Client: The target is a DegV family protein from Bombilactobacillus.

Target sequence: MKKVKILTDSSIQITPEEVERYQITIVPLNVEVGGKQYIDGETISREEFVEQMLHSDQVPKTSQPPLGRFVEAYDRLGQDGSPILAIIMTKSLSGTIDAAQQAAKMSQADVTVFDSEYTDSALGFQVIKAAEMAADGATIEQIIPELEKIRDHTTLYVAIPTLENIVKGGRLGKMAATLTTLLNINVVVQLKNYKLSVIKKGRGYKTIQHFVDEVMAEVLHDSQRLKGIGFSYVNDATMPKKLAQLVHEKVPKLQILTRVTSPVISTHTGKGAFAIIYYY

Starting minibinder: MKKLNGEEKFQLQFLKILVELAAVDFDDDDVDEDEDNRLRKLILYFDLKAAVKNEFVDEDDVQFSLDGSDDEAERDIDVALALMEERLDQ

Backbone model:
């Protein structure tokens, strides 16, 4: 029986070493920044995307991968008869899963598409688990229940120090008075059950700092149960690296990824934003 | 109504966040005075009513108040949130 091949999208937070080790295929989203079109991870790096975003007056744009990119990847991966498990960013943030599903119908390959319900490190936790199981010969039917367990025990928070990108990039983009009223409002949002919900809000960065203190107290208290944690950021790694060090001191064997996030996330969250993503 | 694609759903989730913030007093900052909160809400309600109307309303689907009073603004926010939830579930 052929081993399952693992595919995902470019919103994933994962190391290049893990991608190579597990031979994970990444189908990239398209991005536009500085008036130019790019392919996430192929023609622009995450760091370069953030640099151009922060030096532009206009919020960038992202779009789902073209159907053809998924069909090509499925046909290539499946030509030897291998089953393919495509683990894709939540349908609530992108149409990427729709493209993955449509492409599966167009390919002769044996493709199962799984909605991770998440993105970034939370997507990474599932993809790495799937790849480890596939390397040991697990079937898709054995893998999916384990991904569902990870999904059900995952927490994803995003700290957003400014609403500028949300206001400018959305339906309100030209309403300067609205932006002025929101410039100093800091929020923390949670992604859960396909919904983004505000869980903290207030003026000034103390809002974020108080939230971070609360979450880290919980995580460090329960550190014996911690199976994975990641810290992603747009442009300012100061808080993420500090938090990663605190967890490392408590759980030195846990691998912790602290890295710039993907364009699909940084486009909307903007300057100074970072995420705390973990599961038990 | 036209089914939203994934990018439109993502943008709608952020519009929902802005609408939710329009209903909230920020009492955990020293600059939170009653008049400043009222002015912020009025500016947000005006902009949000226009944005929501452009996204969801033909003439038959939604009736928003034009008054802008605190009671009617709160009801308009509740209507907008319900419409956004319905659209996100499609």

Consultant: All structures and binding effects discussed here are computed, not measured.

Client: The first candidate is E85Q. In the binder's third helix, Glu85 forms a salt bridge with target Lys195. What happens without the charge?

Consultant: The predicted effect is neutral, so the parent sequence stays. Gln85 still rests against target Lys195, and the binder shifts, trading some contacts for others. The charge seems dispensable here.

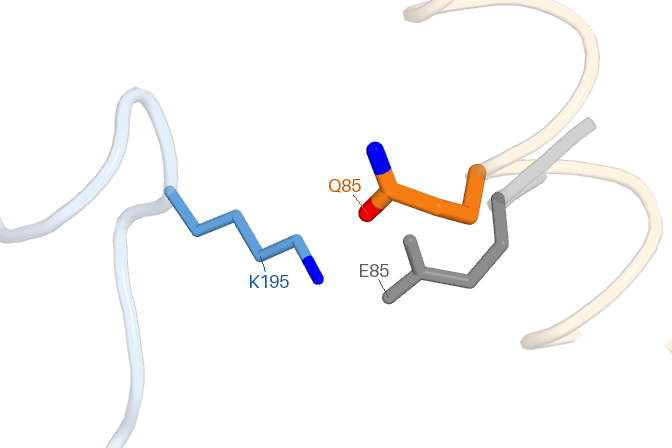
E85Q beside target Lys195, with the old side chain gray, the new one orange and target residues blue. The close-ups each come from a single predicted structure, whose polar contacts are dashed; the text follows the consensus of the predictions, so the two can differ.

Client: What about D28L with F46Y? Neither binder residue, Asp28 in the loop or Phe46 in the second helix, touches the target consistently.

Consultant: This candidate is predicted to bind about as well, and is not kept. Leu28 meets target Arg203 and Tyr46 meets target Met175, but the second helix loses contacts with target Thr178, perhaps cancelling the gains.

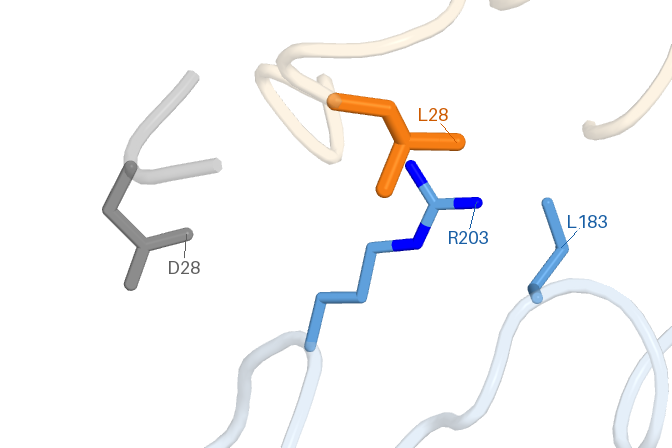
D28L near target Leu183 and Arg203, with the old binder laid onto the new pose.

Client: And D28W, putting a larger side chain at that free loop position?

Consultant: Predicted binding is again essentially unchanged, and the parent sequence stands. Trp28 lies against target Leu183, Ile185 and Arg203, while contacts with target Leu172, Met175 and Thr178 drop away. Added packing here seems to be paid for elsewhere.

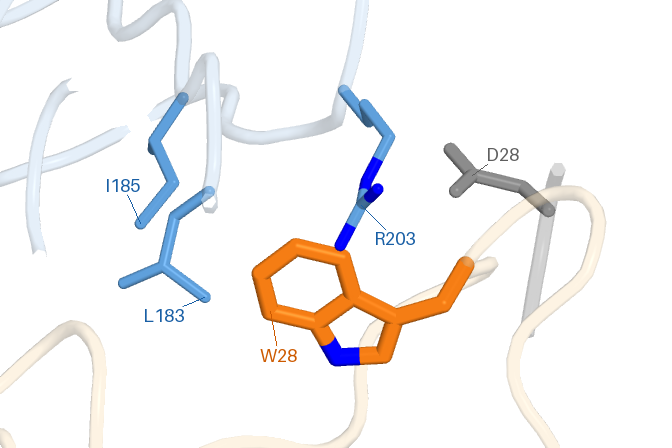
D28W near target Leu183, Ile185 and Arg203, with the old binder laid onto the new pose.

Client: F10I and E20Q both lie in the first helix. Phe10 contacts target Leu93, Leu196 and His268, while Glu20 only grazes target Val198.

Consultant: Together they are predicted to stabilize the complex, and both enter the parent sequence. Ile10 sits against target Leu93, Ser94 and His268, and Gln20 hydrogen-bonds to the backbone of target Val198. An amide can donate a hydrogen bond where a carboxylate cannot, which may help, but neither mutation can be credited alone.

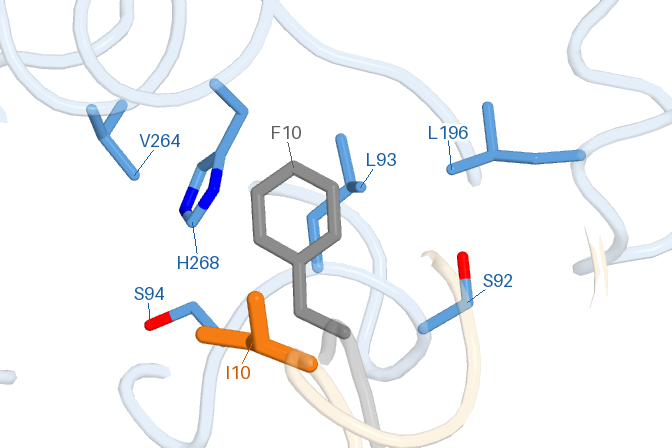
F10I among target Leu93, Ser94, Leu196 and His268.

Client: Next is E7Q with F26D. Glu7, in the first helix, forms a salt bridge with target Arg171. Phe26, in the loop, covers target Ile185, Lys201, Gly202 and Arg203.

Consultant: The predicted effect is strongly negative, and both are dropped. No reliable binding arrangement emerges. Losing either the charge pair or the aromatic packing could be responsible.

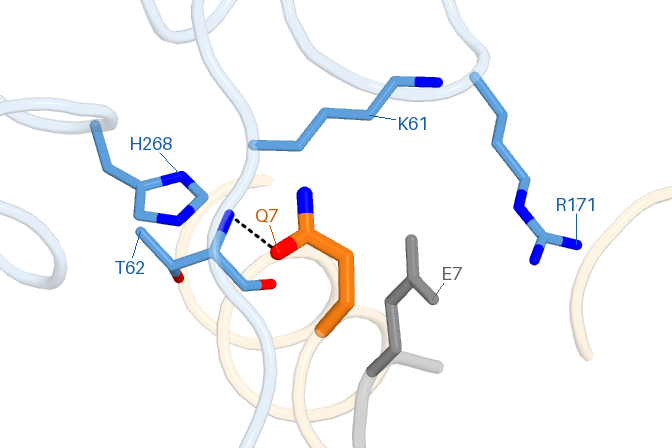
E7Q near target Lys61, Thr62, Arg171 and His268.

Client: How does E85S fare? Binder Glu85 still pairs with target Lys195.

Consultant: It is predicted to bind worse, so Glu85 stays. The binder's placement becomes uncertain. Since glutamine is tolerated in the starting sequence, serine's shorter reach may matter more than its lack of charge.

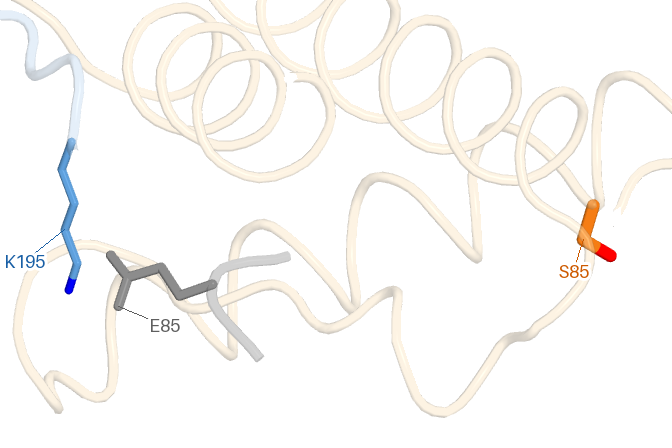
E85S beside target Lys195, with the variant laid onto the earlier design's pose.

Client: What about L18Y? From the first helix, Leu18 touches target Ile166, Val167 and Leu172.

Consultant: That mutation is predicted to destabilize the complex greatly, and is set aside. There is no dependable pose to inspect, but tyrosine's ring and hydroxyl are plausibly too bulky and polar for this aliphatic patch.

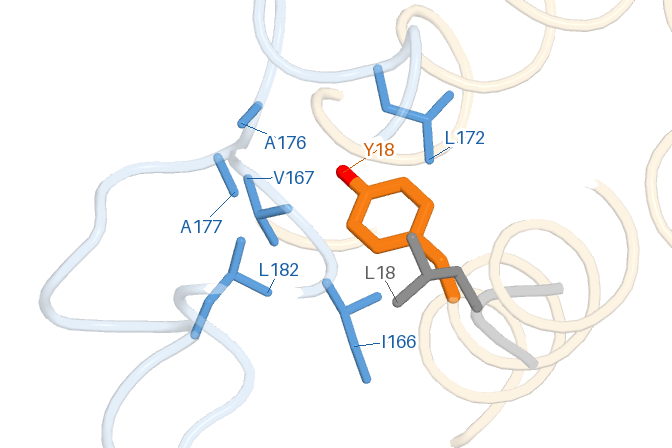
L18Y among target Ile166, Val167 and Leu172.

Client: In the same helix, Gln11 leans on target Arg171. What does Q11L do?

Consultant: The candidate is predicted to bind far worse, leaving the parent sequence unchanged. Its contacts cannot be assigned with confidence. Leucine's side chain cannot hydrogen-bond, so it may be a poor partner for this polar stretch of target loop.

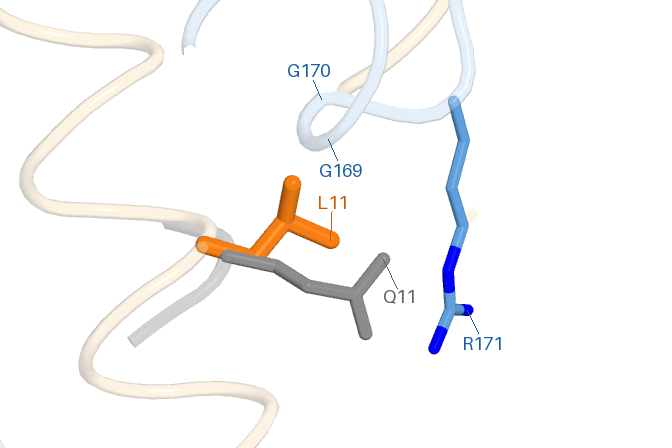
Q11L beside target Gly169, Gly170 and Arg171.

Client: Take Q20R with D29Q. Binder Gln20 hydrogen-bonds to the backbone of target Val198, while Asp29 in the binder's loop has no regular partner.

Consultant: The pair has a large negative predicted effect and is not carried forward. No clear pose results. Arginine may be too long to reproduce glutamine's bond to the strand, though D29Q could also contribute.

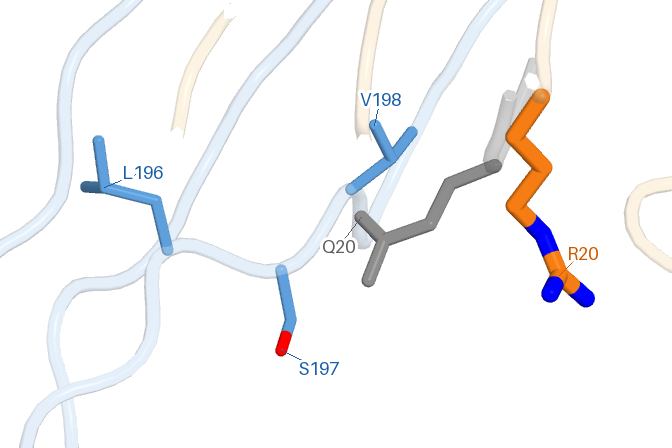
Q20R beside target Leu196, Ser197 and Val198.

Client: And F26D alone, replacing the ring that lies over target Ile185 and Lys201 through Arg203?

Consultant: It is predicted to destabilize the complex severely, so Phe26 remains. The binder again has no trustworthy placement. Even with basic target residues nearby, aspartate apparently cannot replace the ring's packing. This suffices to explain the result for E7Q with F26D, leaving the effect of E7Q unknown.

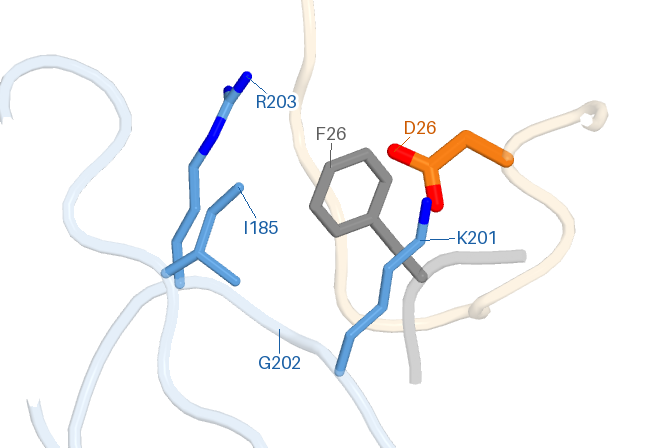
F26D near target Ile185, Lys201, Gly202 and Arg203, with the variant laid onto the earlier design's pose.

Client: F14M changes a first-helix residue that contacts target Ile166, Leu196 and His268. What follows?

Consultant: This candidate is predicted to bind better and becomes the parent sequence. Met14 keeps target Ile166 and His268 and exchanges Leu196 for Gly169, while binder Leu15 reaches target Gly170. A flexible hydrophobic chain may follow this surface more closely than a rigid ring.

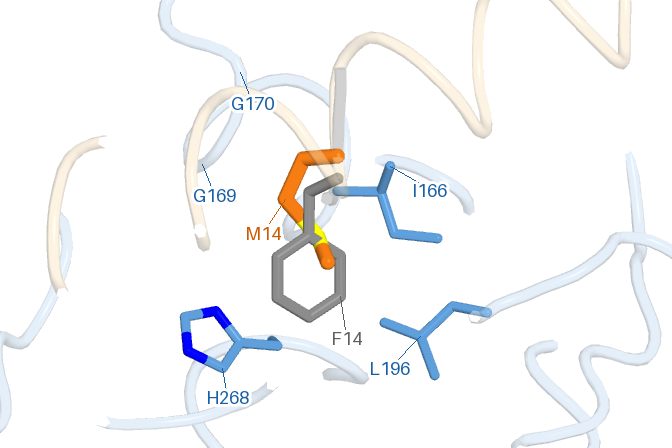
F14M among target Ile166, Gly169, Leu196 and His268.

Client: What of D27L? Asp27, in the binder's loop, only brushes target Lys200, Lys201 and Gly202.

Consultant: The predicted effect is sharply negative, and Asp27 is retained. Leu27 finds no lasting partner, and the backbones of binder Leu21 and Val24 lose their hydrogen bonds to target Lys201. Aspartate may help position the loop beside these lysines despite little direct contact.

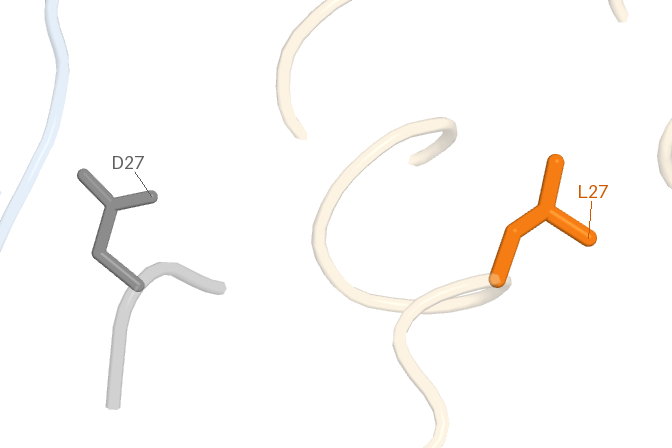
D27L with the old binder laid onto the new pose and no target residue close enough to draw.

Client: Then L21K, in the first helix. Leu21 touches target Leu163, Val198 and Lys201, and its backbone hydrogen-bonds to that lysine.

Consultant: The candidate is predicted to bind much worse and is discarded. Its pose is unresolved, but it probably puts a charge into a hydrophobic site, close to another positive charge.

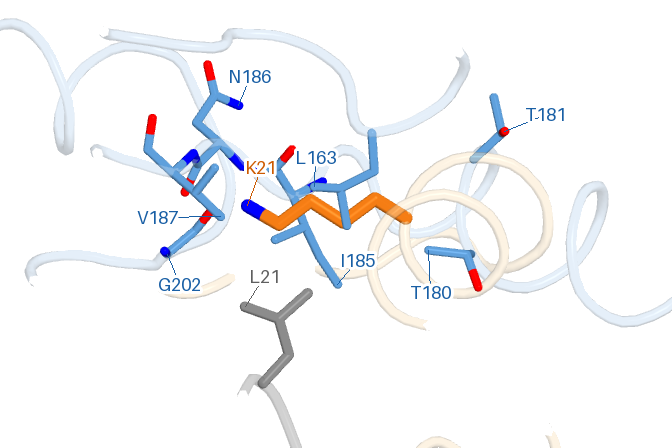
L21K near target Leu163, Ile185 and Val187, with the variant laid onto the earlier design's pose.

Client: How about K16Y? Lys16, also in the first helix, makes only glancing contact with target Lys195 and Leu196.

Consultant: The predicted effect is positive, and Tyr16 joins the parent sequence. It settles against both residues, and binder Gln13 gains hydrogen bonds to target Ser92 and Leu196, although binder Glu85 loses its salt bridge. The ring probably adds packing while removing a like charge near target Lys195.

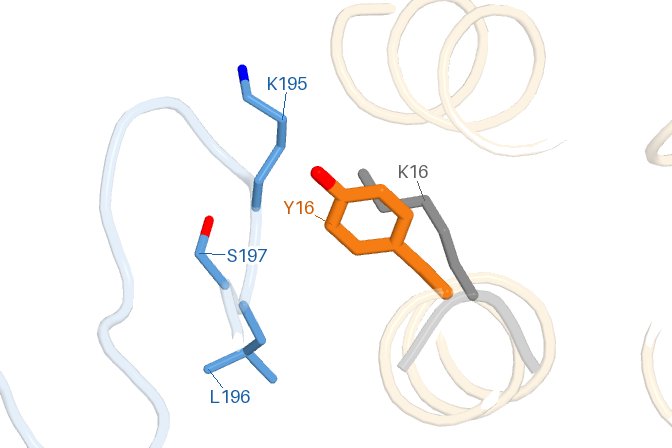
K16Y beside target Lys195, Leu196 and Ser197.

Client: Its neighbor Ile17 nestles against target Ile166, Val189 and Leu196. What happens with I17Y?

Consultant: Tyrosine here is predicted to destabilize the complex substantially, so Ile17 stays. Tyr17 keeps target Ile166 and Leu196 but loses Val189. Binder Ile10 also leaves target His268, and binder Gln13 loses hydrogen bonds, suggesting that the larger ring disturbs how the helix sits.

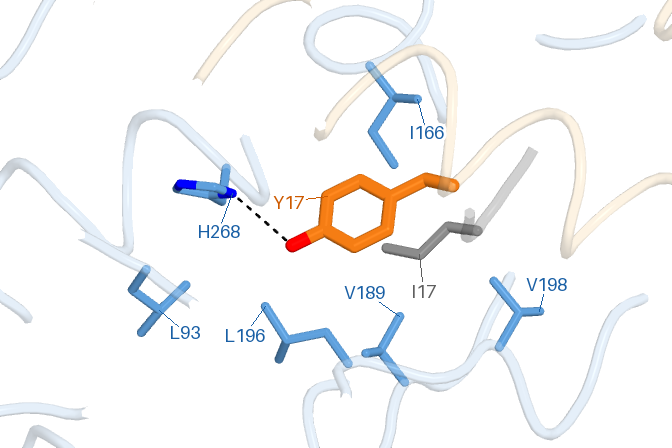
I17Y among target Ile166, Val189, Leu196 and His268.

Client: Consider L21I with D47A. Binder Leu21 contacts target Leu163, Val198 and Lys201, while Asp47 in the second helix scarcely reaches target Leu172.

Consultant: The combination is predicted to bind better, and both mutations are kept. Ile21 touches target Leu163, Val187 and Val198 and retains its backbone bond to target Lys201. Ala47 remains peripheral, while binder Phe46 gains target Leu179. Isoleucine's branching may fit better, or alanine may favor the helix; their contributions cannot be separated.

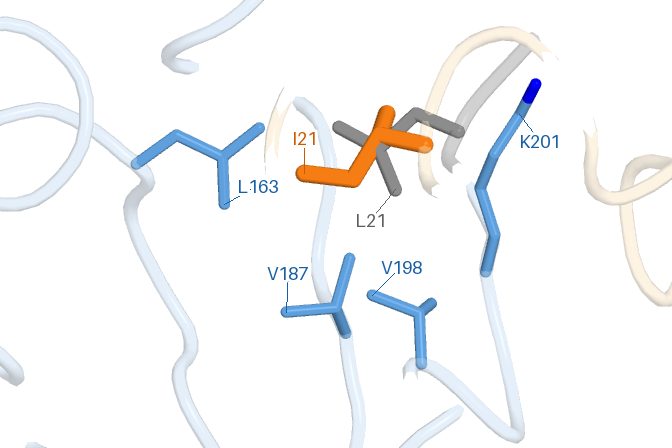
L21I among target Leu163, Val187, Val198 and Lys201.

Client: Which candidate is best overall?

Consultant: That last one, which carries F10I, F14M, K16Y, E20Q, L21I and D47A. It is predicted to bind far better than the starting sequence, with a confidently modelled interface.

Final sequence: MKKLNGEEKIQLQMLYILVQIAAVDFDDDDVDEDEDNRLRKLILYFALKAAVKNEFVDEDDVQFSLDGSDDEAERDIDVALALMEERLDQ

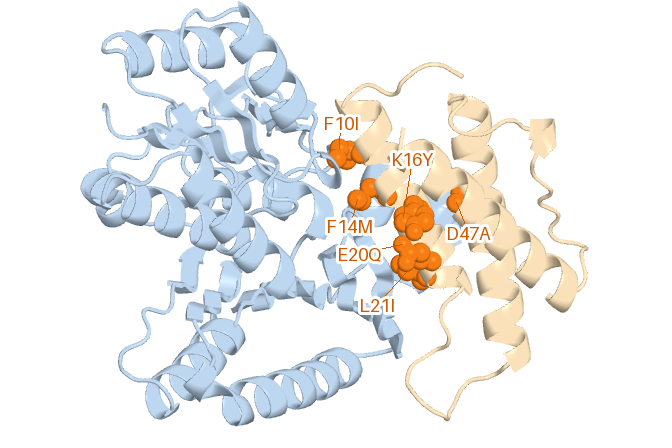
The final complex, with the target pale blue, the binder pale orange and side chains that differ from the start as orange spheres.

Client: So what does this target want from a binder?

Consultant: The predictions favor a first helix with a nonaromatic hydrophobic face. Binder Ile10, Met14, Ile17, Leu18 and Ile21 cover a surface that includes target Leu93, Leu163, Ile166, Val167, Leu196 and Val198. Around that face they favor glutamines that bond to the target's backbone: binder Gln11 to Gly170, Gln13 to Ser92, and Gln20 to Leu196 and Val198. Tyrosine is preferred over lysine at binder position 16, though it is not among the final model's main contacts.

In the binder's loop, the predictions favor aromatic Phe26 over target Ile185 and Lys201 through Arg203, and acidic Asp27, which in the final model forms a salt bridge with target Lys200. Binder position 28 appears tolerant, and position 85 accepts glutamate or glutamine, with serine disfavored.

They argue against tyrosine at binder positions 17 and 18, lysine at 21, aspartate at 26, and leucine in place of polar Gln11 or Asp27. Arginine at 20 is also suspect, although it appears only alongside another mutation.